Engineer: The surface this binder covers is a short helix, a neighbouring strand and nearby loops on a CAP domain-containing protein from Nostoc. The binder is a 71-residue minibinder.

The target sequence: MIKRTIYGVALGTIVLSSGAIATPVTNSTFTPVSSSISSDAFKIAASSINTTALEQSVFNQINSYRTSQRLPALTRNSAIDNQARIHSQNMASGKVPFGHTGFSQRIQAIGISYTSAGENVAYNQGSTDPATTAVQGWLKSPGHLANIRGNFNKTGIGVASNSAGKVYFTQIFLR

The starting binder: MTEEKLREIAEEIYEEVGIEFTEEGFEEFFSEEGKDQILSYMYSNRPGKYTEKDIEEIEALYDKYLKKKSQ

How do they meet?

Analyst: The binder's first helix lays I13, Y14, E16 and V17 against the target helix, around P142 to A146. Its third helix supplies hydrogen bonds from D36, Q37, S40 and S44, and packing from Y41 and Y43. All structures and outcomes here are computed, not measured.

Engineer: Each round mutates the best binder so far, the reference. Would D36->H make the binder better?

Analyst: Probably not; it is predicted to be far worse. In the third helix, D36 rests against target F98 and H144 and hydrogen-bonds to H144. With histidine there, the binder has no reliable placement. A small carboxylate likely suits the target histidine better than a second ring does.

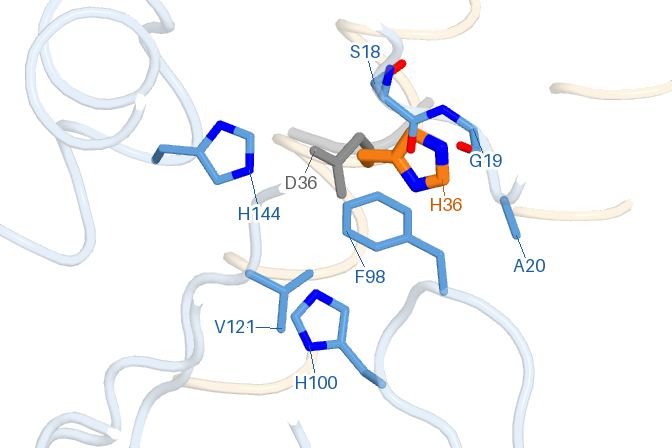
D36->H is laid onto the reference pose near target F98, H100 and H144, with the old side chain gray, the new one orange and target residues blue. Dashes in these pictures mark polar contacts in a single prediction; only those that persist from model to model count as bonds in the text.

Engineer: With R46->L, would you call the result a stronger or weaker binder?

Analyst: Stronger, by prediction, and it becomes the reference. R46, in a binder loop, only grazes target S104, and leucine makes no lasting target contact, so the contacts don't explain the gain.

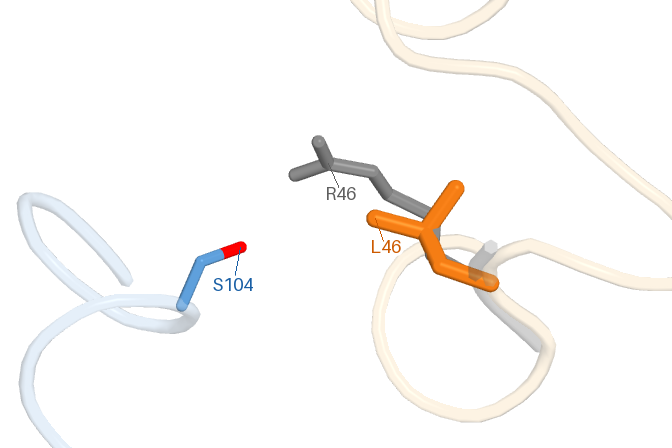
R46->L is shown with target S104.

Engineer: Rate E32->W together with Y41->E: helps, hurts, or neutral?

Analyst: Hurts badly in the prediction, leaving no dependable pose. Both sit in the third helix, where E32 has no stable target contact and Y41 leans on target A146. Trading an aromatic ring for a charge beside that methyl group could be costly, but this round alone can't separate the mutations.

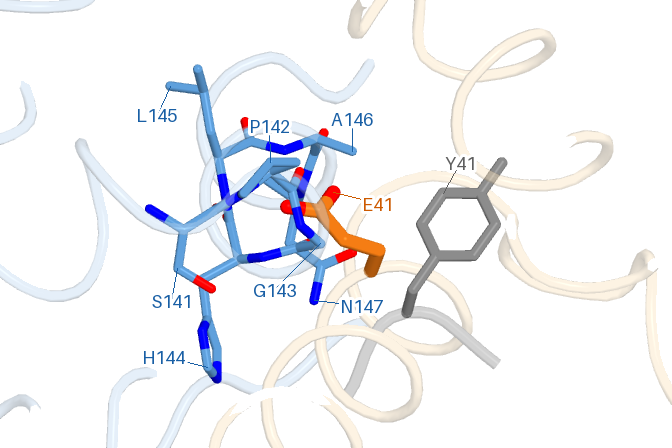
Y41->E is laid onto the reference pose beside target G143, A146 and N147.

Engineer: Is the Q37->H variant a poorer binder than the reference?

Analyst: Yes, it is predicted to be far poorer. The binder's Q37 hydrogen-bonds to target S141 and the G143 backbone, and fits against G143 and H144. The variant can't be placed with confidence. A rigid ring probably can't reproduce those bonds at the start of the target helix.

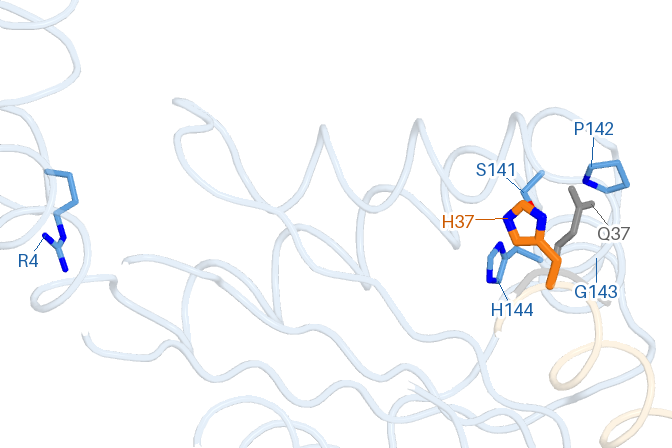
Q37->H is shown with target S141, G143 and H144.

Engineer: Would E32->W alone make the binder better?

Analyst: Probably not; it looks worse in the prediction. Neither side chain holds a target contact, yet the pose shifts, for no evident reason. The loss is smaller than when Y41->E accompanies it, which suggests that the tyrosine mutation does harm of its own.

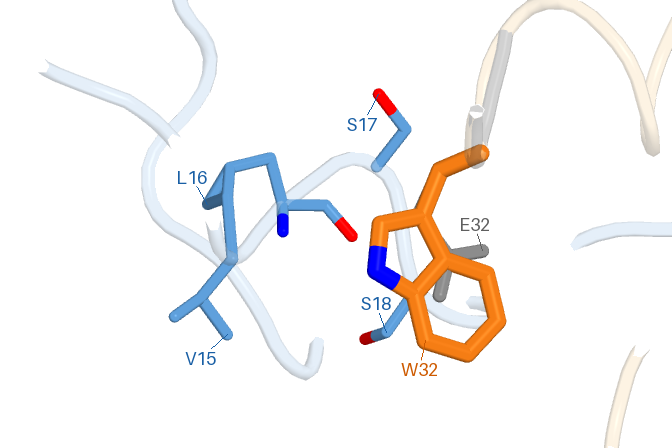
E32->W is shown near target V15 to S18, with the old binder laid onto the new pose.

Engineer: If V17->A and Y43->F are made together, is the binder stronger or weaker?

Analyst: Much weaker, as modelled. In the first helix, alanine keeps valine's contacts with target L145 and A146, adding P142 and a backbone hydrogen bond to R149. Binder I19 also reaches target P142. Phenylalanine, like tyrosine, lies against target H100 and F103. These contacts don't account for the loss; valine's missing bulk or tyrosine's missing hydroxyl might.

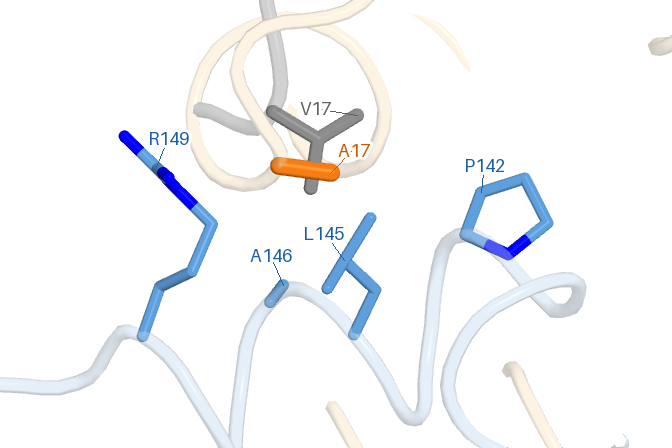
V17->A is shown with target P142, L145, A146 and R149.

Engineer: How do you rate I13->H: helpful, harmful or neutral?

Analyst: Very harmful, by prediction. In the first helix, I13 covers target P142 and G143, and with histidine no trustworthy pose emerges. Proline and glycine offer no polar side chain to pair with, so a hydrocarbon probably suits that patch better.

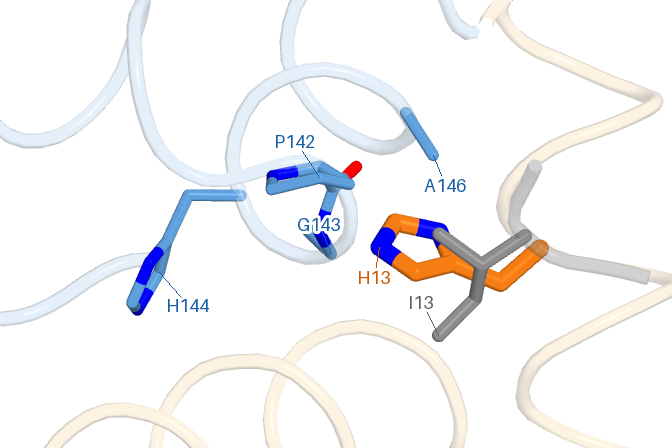
I13->H is laid onto the reference pose beside target P142 and G143.

Engineer: Does L39->Y give a poorer binder than the reference?

Analyst: Yes, computed binding is far poorer. Leucine and tyrosine at this third-helix position both merely brush target H100, so the contacts leave this unexplained. The larger ring may disturb the binder's own packing.

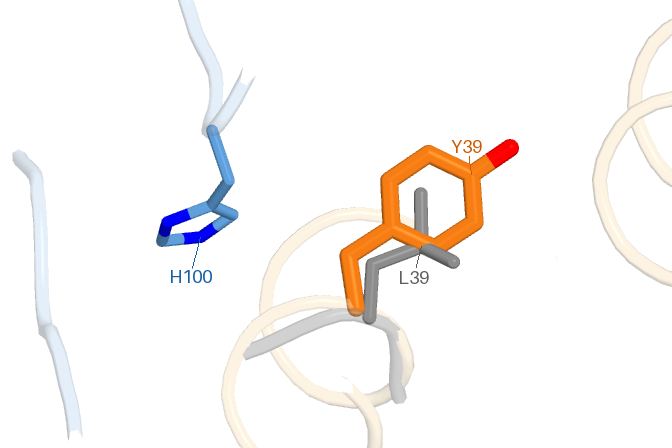
L39->Y is shown with target H100.

Engineer: Would E16->P with E33->K improve the binder?

Analyst: Probably not; the prediction is far worse, with no reliable pose. In the reference, binder E16 lightly touches target A146 and R149, and binder E33 grazes target Y7. Proline could break the first helix, and lysine reverses a charge on the third. Either could be responsible.

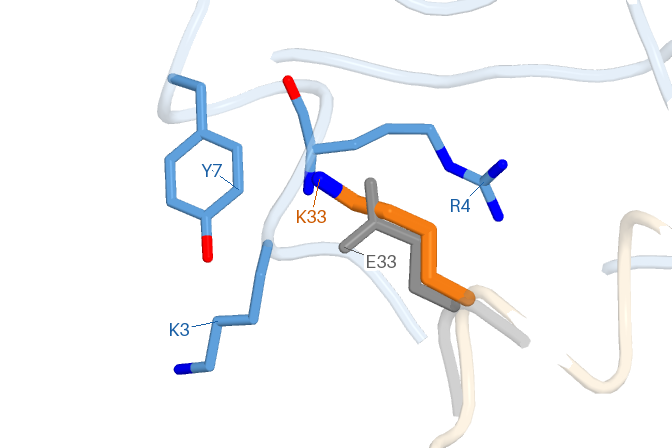
E33->K is laid onto the reference pose near target K3, R4 and Y7.

Engineer: With F29->Y and Q37->D, would you expect a stronger or weaker binder?

Analyst: Stronger, as predicted, and both join R46->L in the reference. D37 keeps glutamine's hydrogen bonds to target S141 and the G143 backbone, adds one to the H144 backbone, and nestles against S141 through G143. A helix's first turn exposes backbone NH groups, which a short carboxylate plausibly caps well. In the binder's second helix, Y29 just reaches target P142 and G143, where F29 has no lasting contact. Binder E16 also settles against target A146. The capping is an attractive explanation, but neither mutation is tested alone.

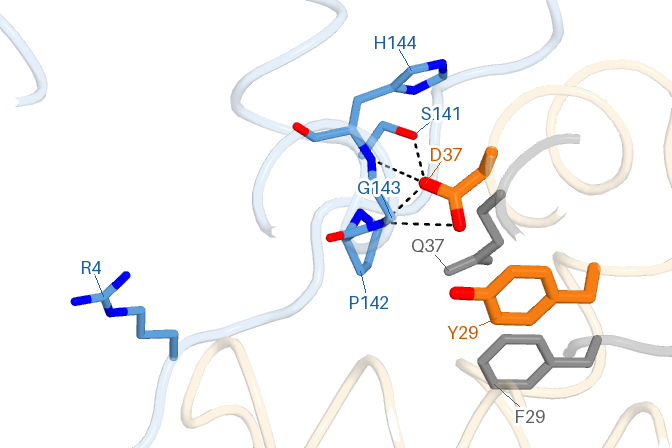
Q37->D and F29->Y are shown with target S141 to H144.

Engineer: Rate G18->S with Y43->L: helps, hurts, or neutral?

Analyst: Neutral in the prediction, so the reference stays. Binder position 18, in a loop, has no steady contact either way, and L43 keeps tyrosine's packing against target H100 and F103. Binder V17 gains target P142, and binder D36 bonds to target H100. Meanwhile binder E16 loses target A146, and binder S44 loses target G118 and its bond to the E119 backbone. These changes may offset each other, and a ring at 43 seems dispensable in this pairing.

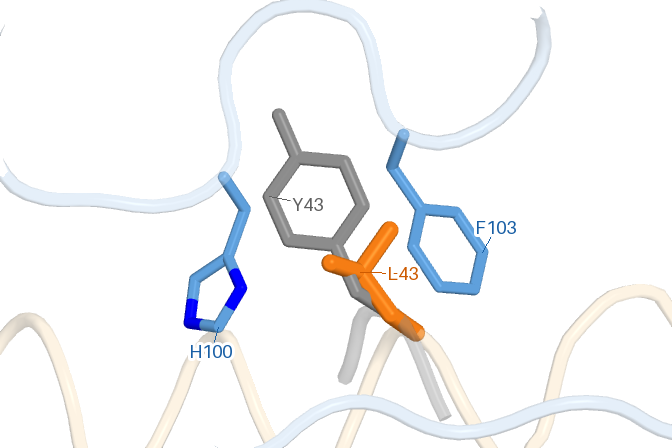
Y43->L is shown with target H100 and F103.

Engineer: Is the N45->R variant a poorer binder than the reference?

Analyst: No, it is predicted to be equivalent, and it isn't kept. N45, in the third helix, has no stable target contact, while arginine hydrogen-bonds to target N147. The cost of ordering and desolvating a long side chain may cancel that bond's benefit.

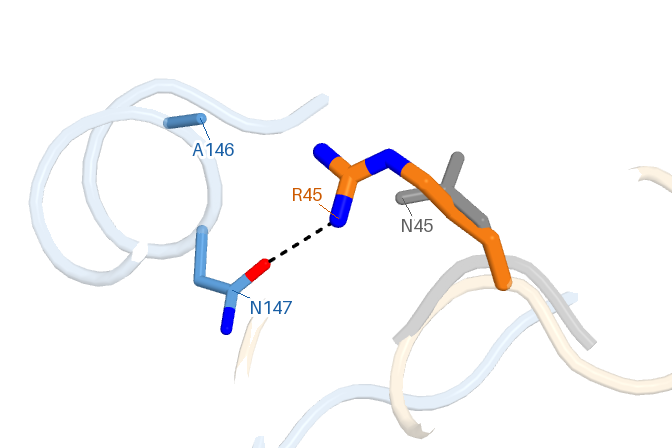
N45->R is shown with target A146 and N147.

Engineer: Would S40->N make the binder better?

Analyst: Probably not; it is modelled as far worse. In the reference, binder S40 hydrogen-bonds to target H100 and H144, and through its backbone to N147. Asparagine keeps both histidine bonds, presses against both rings and bonds to the target's V121 backbone. However, the N147 bond goes, as does binder E16's packing against target A146. I infer that this site is sized for serine, and a larger residue disturbs the fit.

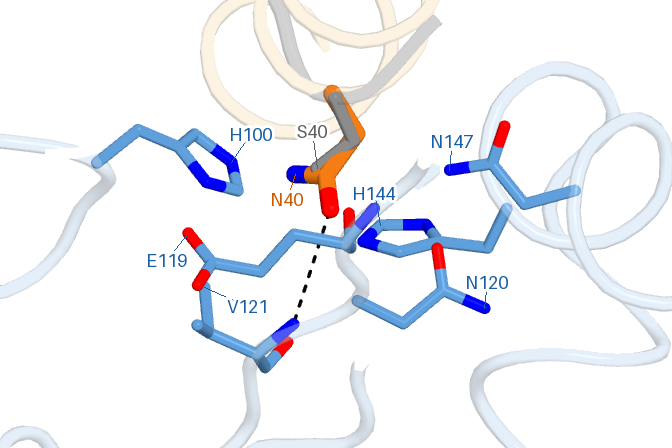
S40->N is shown among target H100, V121, H144 and N147.

Engineer: If E16->N is made, is the result stronger or weaker?

Analyst: Neither; predicted binding is comparable, and the reference stands. Glutamate rests on target A146, while the shorter asparagine only skims it. That contact and the charge both seem to matter little.

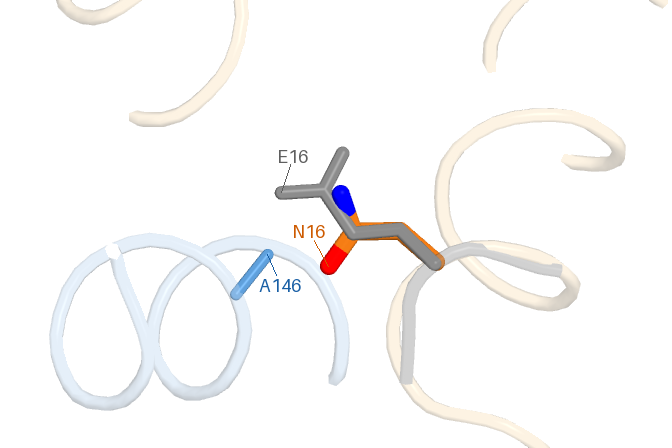
E16->N is shown with target A146.

Engineer: Does Y29->D help, hurt, or make no difference?

Analyst: It hurts, by prediction, so Y29 stays. Aspartate loses tyrosine's light touch on target P142 and G143, and the pose shifts, bringing binder V17 and I19 onto P142. An aromatic ring here, whether phenylalanine or tyrosine, may support the binder's helices in a way a small charged group can't.

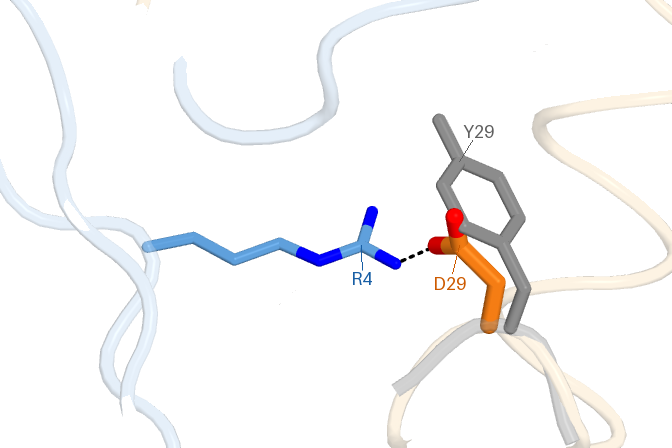
Y29->D is shown near target R4, with the old binder laid onto the new pose.

Engineer: Which design is best overall?

Analyst: The one carrying F29->Y, Q37->D and R46->L. It is predicted to bind far better than the start, and its interface is modelled with confidence.

Its sequence: MTEEKLREIAEEIYEEVGIEFTEEGFEEYFSEEGKDDILSYMYSNLPGKYTEKDIEEIEALYDKYLKKKSQ

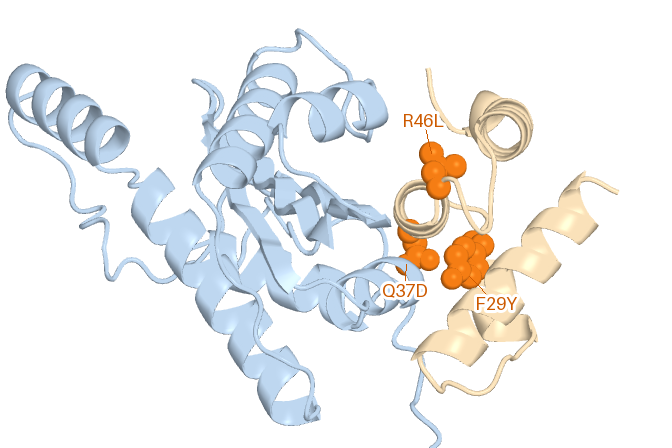
The whole final complex shows the target in pale blue, the binder in pale orange and side chains that differ from the start as orange spheres.

Engineer: What does this target want from a binder?

Analyst: The predictions favor nonpolar cover for target P142, G143, L145 and A146, supplied by binder I13, Y14, V17 and Y41. Beside that, they favor short polar side chains: binder D36 at target H144, binder D37 at the start of the target helix, binder S40 between target H100 and H144, and binder S44 at target E119 and N147. Y14 and S44 are never mutated, so their roles rest on contacts alone. On the binder, position 43 appears to accept tyrosine or leucine, 29 prefers tyrosine to aspartate, and 46 prefers leucine to arginine.

They disfavor histidine at binder positions 13, 36 and 37, asparagine at 40, tryptophan at 32 and tyrosine at 39. Proline at 16, alanine at 17 and glutamate at 41 are suspect, though each appears only in a pair. An extra hydrogen bond doesn't by itself improve predicted binding, and matching the side chain's size to its site seems to matter more.